Antibody Fv variants against a bacterial cysteine-rich CPCC domain-containing protein

The starting design was an antibody Fv that sat against a stretch of helix and loop near the C-terminus of its target, a bacterial cysteine-rich CPCC domain-containing protein. All structures here were computer-generated, and effects on binding were predicted from them, not measured.

Target: MHHRKQAAGMTSDPQDSPLPCPCCDRKTLGERGGYEICAVCGWEDDGQDDDNADEVLGGPNGALSLTQARVNYRQFGASARERVTRVRPPRPDEL

Starting design: VH: QITLKESGPTLVKPTQTLTLTCTFSGFSFDAPPVLFSWIRQPPGKALEWLALIFGDGYPENNPSLKSRLTVTKDTSKNQVVLTMTNMDPVDTATYYCARIYGGERLDYWGQGTLVTVSS VL: DIQMTQSPSSLSTSVGDRVTITCRASQGVDTDVAWYQQKPGKAPKLLIYEASTLYSGVASRFSGSGSGTDFTFTISSLQPEDVATYFCQQLWSLPLTFGQGTKLEIK

Numbering is sequential along each chain, with no antibody scheme applied. Heavy-chain CDR-H2 faced the helical part of the site. Its F54 lay against target F76, R81 and V84, its Y58 flanked target R81, and its D56 formed a salt bridge with that arginine and a hydrogen bond with target Q75. In CDR-H1, P32 touched target F76 and G77, and L35 met target V84. In CDR-H3, Y101 and E104 reached target P89, with E104 also touching target R88. Light-chain L91 and W92 made backbone hydrogen bonds along target T85 and R86.

Each variant was made from, and compared with, the best design so far, called the incumbent.

The first variant paired heavy-chain E104F with light-chain E50D, and the modelled interface deteriorated sharply. Heavy-chain E104 had rested on target R88 and P89, while light-chain E50 had no consistent contact. The variant could not be placed reliably on the target. Replacing an acid beside an arginine with a bulky ring may have been the problem, but neither change was tested alone, and both were dropped.

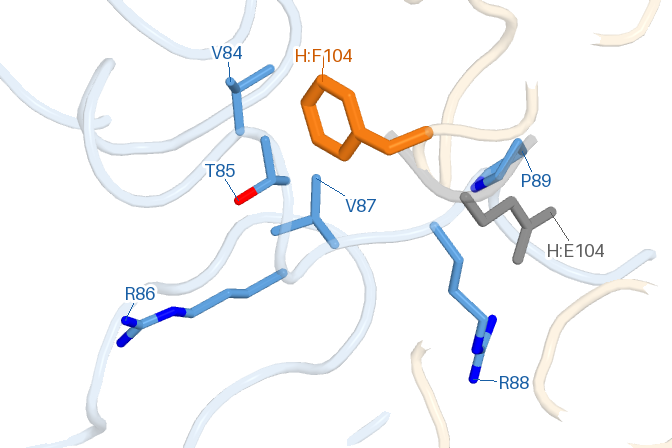
Heavy-chain E104F is overlaid on the earlier pose beside target V84 to P89, with the old side chain gray, the new one orange and target residues blue. Only one of the repeated predictions is pictured each time, with dashes for its possible hydrogen bonds; the description keeps to bonds found in a majority of the models.

With heavy-chain P33L, in CDR-H1, the modelled interface improved. The proline had only grazed target P89. Leucine settled against target G77 and P89, and its backbone hydrogen-bonded to that of target F76. Proline lacks an amide hydrogen and restricts the main chain, so its removal plausibly allowed this bond. A few contacts elsewhere lapsed, including heavy-chain E104 with target R88, but the variant became the incumbent.

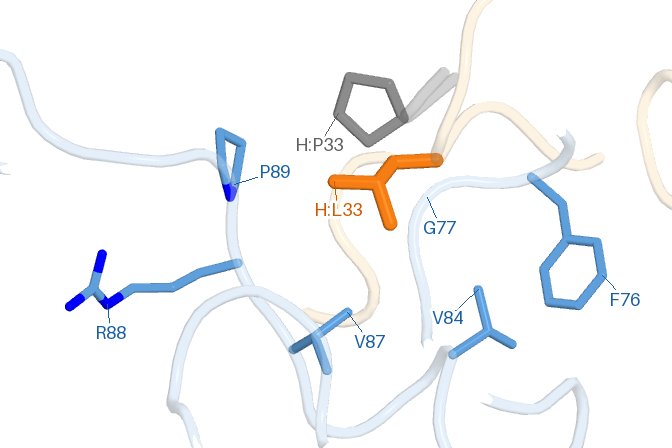
Heavy-chain P33L is shown with target F76, G77, V84 and V87 to P89.

Heavy-chain G103S together with light-chain W92Y left the modelled interface about level. The CDR-H3 glycine had skimmed target V84 to V87, whereas serine touched R86 and hydrogen-bonded to the V87 backbone. The light-chain tyrosine still lay against target R86 but lacked the tryptophan's backbone hydrogen bond, while light-chain D30 and D32 gained salt bridges to that arginine. Gains and losses may have cancelled, and neither change was kept.

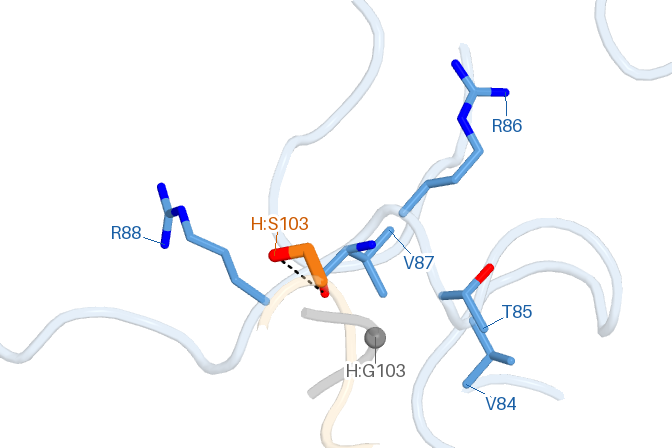
Heavy-chain G103S is shown beside target V84 to R88.

Heavy-chain Y58W made no appreciable difference to the modelled interface. Either ring leaned on target R81, as aromatic side chains often do with arginine, and the larger one found no additional partner. Tyrosine stayed.

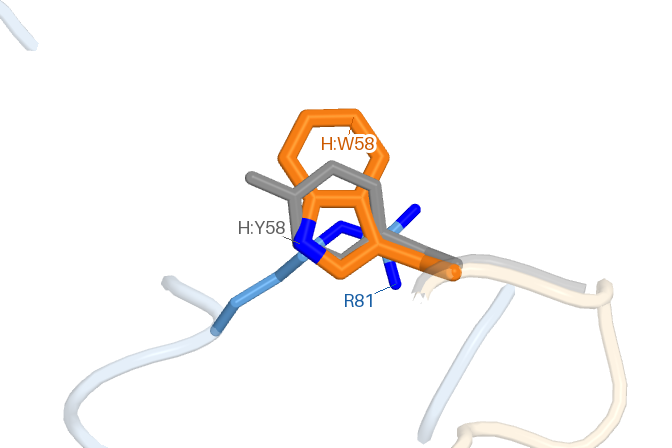
Heavy-chain Y58W is shown with target R81.

The next variant carried heavy-chain F36I, and the modelled interface improved. Neither residue at this CDR-H1 position made lasting contact with the target, and heavy-chain Y101 lost its contact with target P89, so the contacts did not explain the result. An effect on how the loop was supported is possible. The change joined P33L in the incumbent.

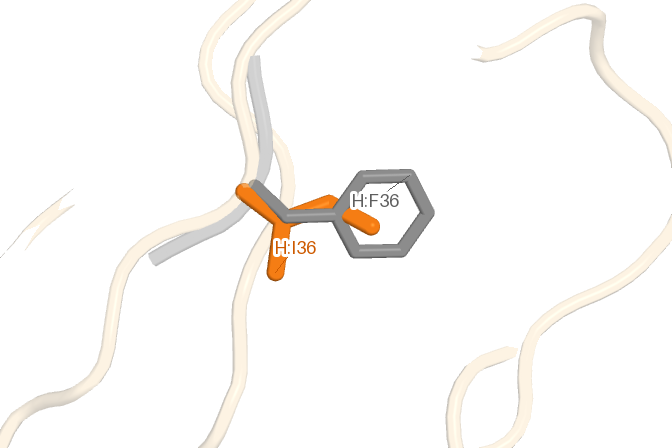
Heavy-chain F36I is shown with no target residue near enough to draw.

When heavy-chain G103M was combined with light-chain W92S, the modelled interface deteriorated severely. The glycine had lain close to target V84 to V87, and the tryptophan had covered R86 and made a backbone hydrogen bond to it. No dependable binding arrangement emerged for the variant. Losing the ring, adding a long nonpolar side chain, or both could have been responsible, and the incumbent stood.

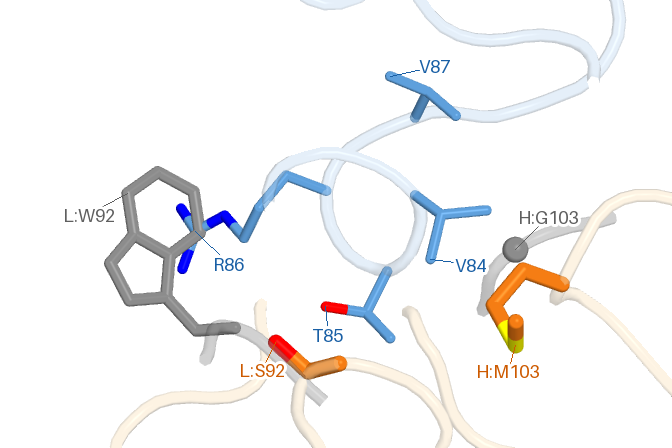
Heavy-chain G103M and light-chain W92S are shown with target V84 to V87.

Heavy-chain P59K with light-chain W92Y left the modelled interface much as it was. Heavy-chain position 59, in CDR-H2, had no stable target partner as proline or lysine. The tyrosine again kept contact with target R86 without the backbone hydrogen bond, and light-chain D32 again formed a salt bridge there. This suggested that a smaller ring could serve at light-chain position 92, though the pair was not carried forward.

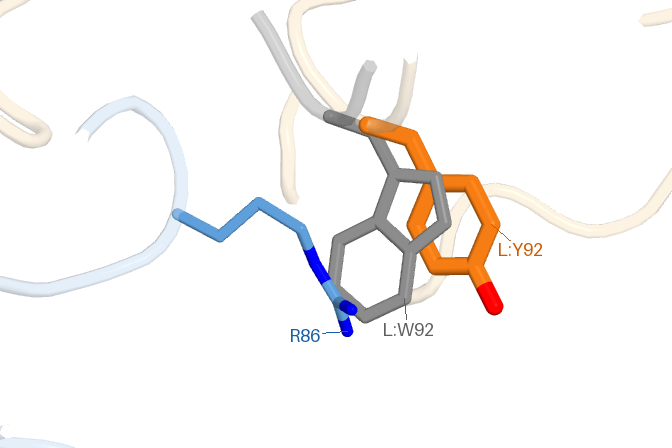
Light-chain W92Y is shown against target R86.

After light-chain D32S, in CDR-L1, the modelled interface was essentially unchanged. The aspartate had only brushed target T85 and R86, and serine brushed R86 alone. The charge apparently contributed little in this incumbent, which was retained.

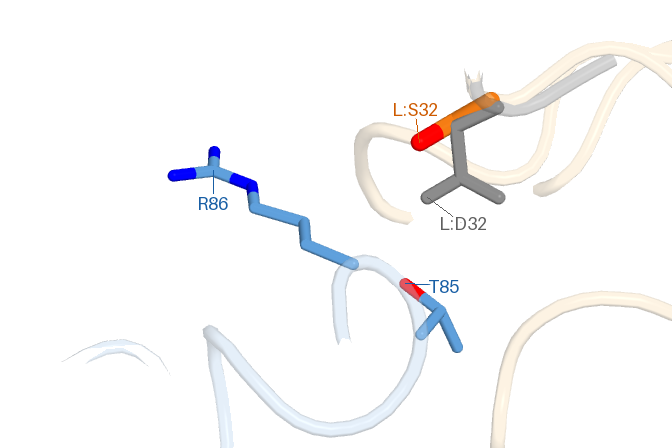
Light-chain D32S is shown near target T85 and R86.

Heavy-chain L33Y made the modelled interface deteriorate. Leucine had contacted target G77, V87 and P89 while bonding to the F76 backbone. Tyrosine reached further, hydrogen-bonding to target Y73 and touching R88 and P90, but the F76 bond and V87 contact disappeared. The larger ring may have shifted the main chain out of position, a cost its wider reach did not repay. Leucine was kept.

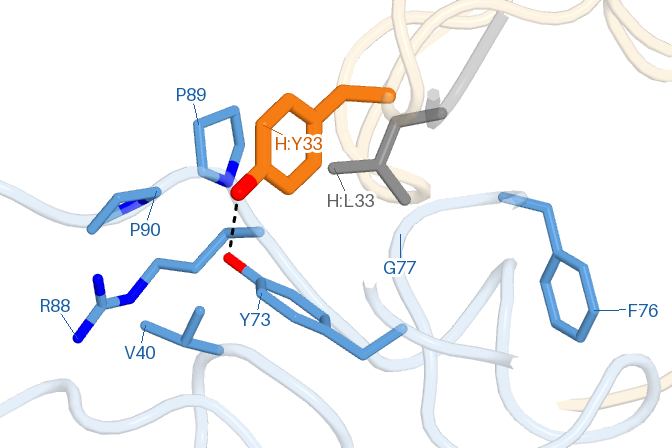
Heavy-chain L33Y is shown among target V40, Y73, F76, G77 and R88 to P90.

With heavy-chain D56Y, the modelled interface deteriorated markedly. Aspartate had supplied a salt bridge to target R81 and a hydrogen bond to Q75. Tyrosine instead lay against target Q75 and F76 and offered R81 only a hydrogen bond, while heavy-chain P32 lost touch with F76. The site appeared to favor a compact, negatively charged group, and the change was discarded.

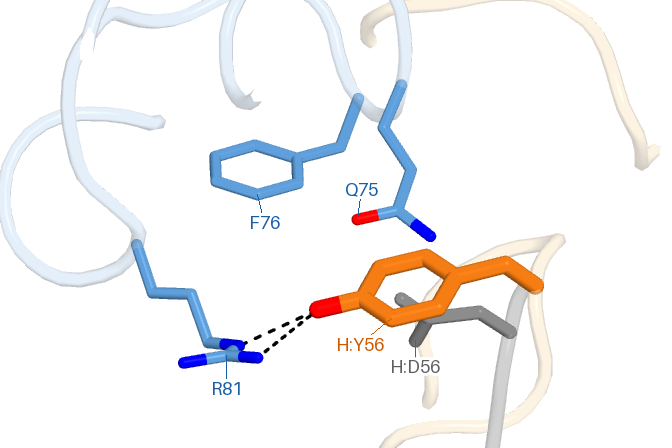
Heavy-chain D56Y is shown with target Q75, F76 and R81.

Light-chain L91F, in CDR-L3, neither improved nor worsened the modelled interface noticeably. The backbone hydrogen bond to target T85 persisted, and the ring added contact with the same residue. A position acting mainly through its backbone might well accept either hydrophobic side chain. Leucine remained.

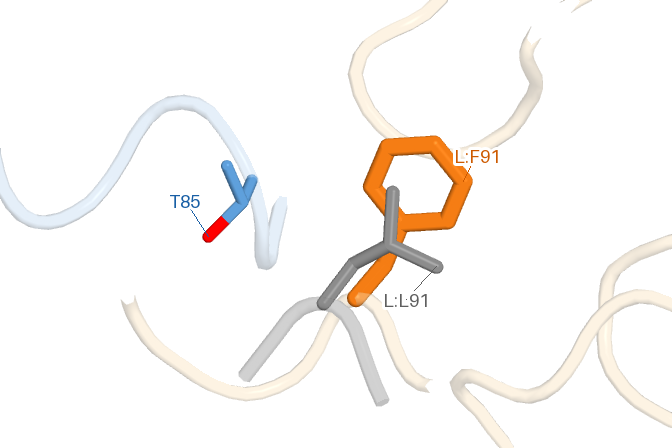
Light-chain L91F is shown beside target T85.

Heavy-chain F54E and light-chain W92E came together, and the modelled interface deteriorated steeply. The phenylalanine had bridged target F76, R81 and V84, and the tryptophan had rested on R86. With both replaced, the Fv's placement was too uncertain to assign contacts. Acids might seem suited to these arginines, but probably could not replace the broad aromatic surfaces. Each change's share was unknown, and both were dropped.

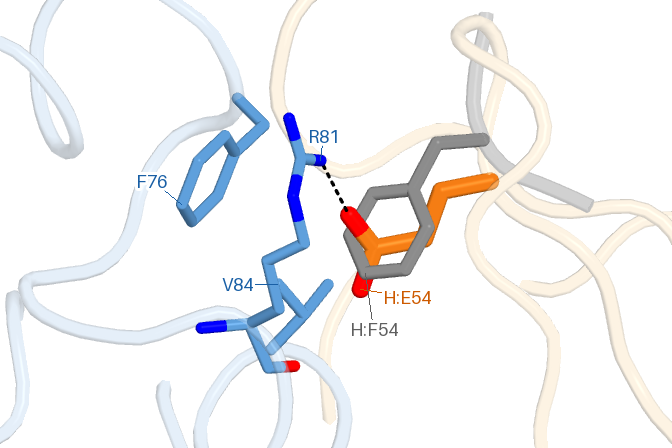
Heavy-chain F54E is shown with target F76, R81 and V84.

Heavy-chain G103E and R105G were made together in CDR-H3, and the modelled interface improved greatly. Where glycine had hardly reached the target, glutamate ran along R86, V87 and R88 and formed a main-chain hydrogen bond with V87. Heavy-chain position 105 had no regular contact before or after, although losing its arginine could have loosened the loop or eased repulsion from this basic stretch. Heavy-chain Y101 regained target P89, heavy-chain L33 reached target R88 and light-chain L91 closed on target T85, while heavy-chain P32 left target F76. Neither change could be credited alone, and both entered the incumbent.

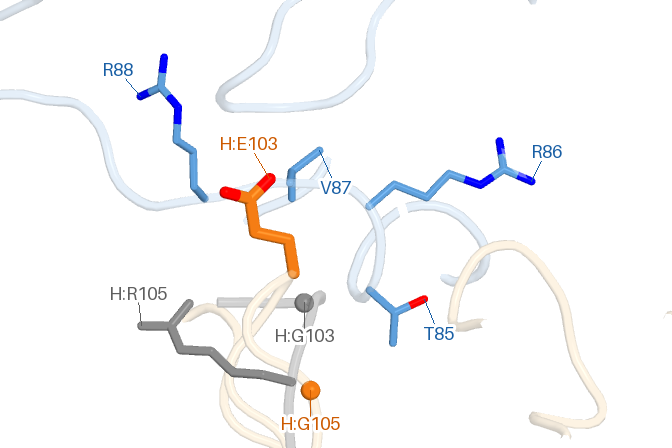
Heavy-chain G103E and R105G are shown by target T85 to R88, with the old binder overlaid on the new pose.

Heavy-chain Y58H plus light-chain D32S held the modelled interface about steady. Histidine lay against target R81 as tyrosine had, while serine made only glancing contact with target R86, where the aspartate now rested. Both positions again seemed tolerant, and the incumbent was unchanged.

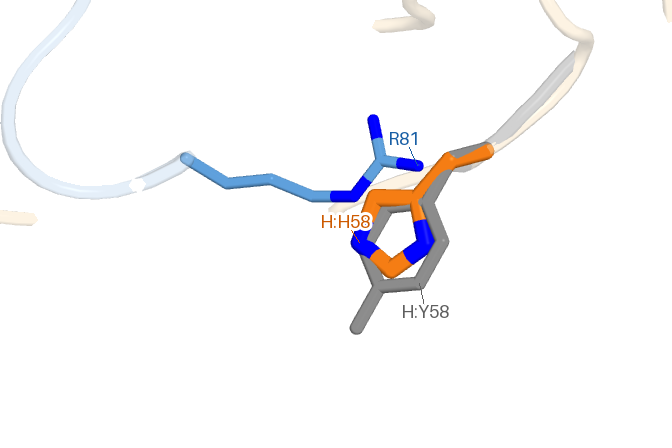
Heavy-chain Y58H is shown next to target R81.

Heavy-chain E103Q gave a modelled interface comparable to the incumbent's. Glutamine preserved the contacts with target R86, V87 and R88 and the main-chain bond to V87, suggesting that shape and backbone placement mattered more here than negative charge. Glutamate was retained.

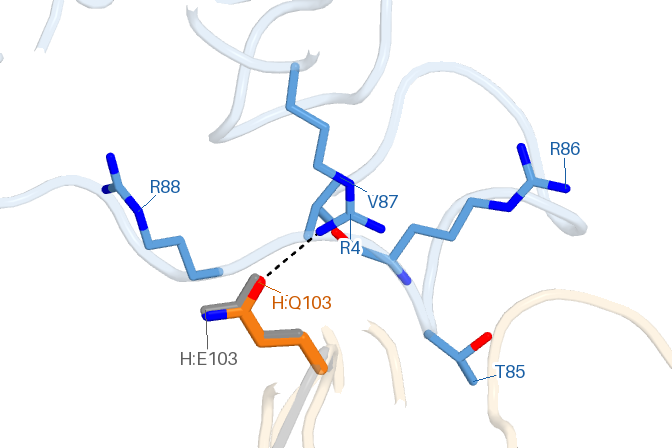
Heavy-chain E103Q is shown with target R4 and T85 to R88.

The best design overall carried heavy-chain P33L, F36I, G103E and R105G with the original light chain. Its interface was confidently predicted and greatly improved over the modelled start.

Final design: VH: QITLKESGPTLVKPTQTLTLTCTFSGFSFDAPLVLISWIRQPPGKALEWLALIFGDGYPENNPSLKSRLTVTKDTSKNQVVLTMTNMDPVDTATYYCARIYGEEGLDYWGQGTLVTVSS VL: DIQMTQSPSSLSTSVGDRVTITCRASQGVDTDVAWYQQKPGKAPKLLIYEASTLYSGVASRFSGSGSGTDFTFTISSLQPEDVATYFCQQLWSLPLTFGQGTKLEIK

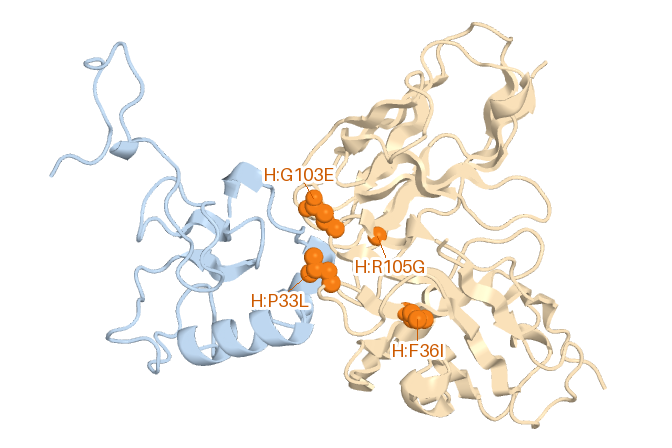
The final complex is shown with the target pale blue, the binder pale orange and side chains differing from the start as orange spheres.

At the target's helical patch, the predictions favored aspartate at heavy-chain 56 for target Q75 and R81, beside heavy-chain F54 and L35 as nonpolar cover for target F76 and V84. Heavy-chain 58 accepted every ring tried against target R81. Along the target's loops, they favored main-chain pairing, with leucine at heavy-chain 33 lying on G77 and P89 while bonding to F76, and glutamate or glutamine at heavy-chain 103 bonding to V87, accompanied by glycine at heavy-chain 105. Isoleucine at heavy-chain 36 helped without direct contact. On the light chain, they supported leucine or phenylalanine at 91 beside target T85 and an aromatic residue at 92 against target R86.

The predictions argued against proline or tyrosine at heavy-chain 33 and tyrosine at heavy-chain 56. On the weaker evidence of paired changes, they also discouraged heavy-chain F54E, G103M and E104F, light-chain E50D, and loss of the ring at light-chain 92.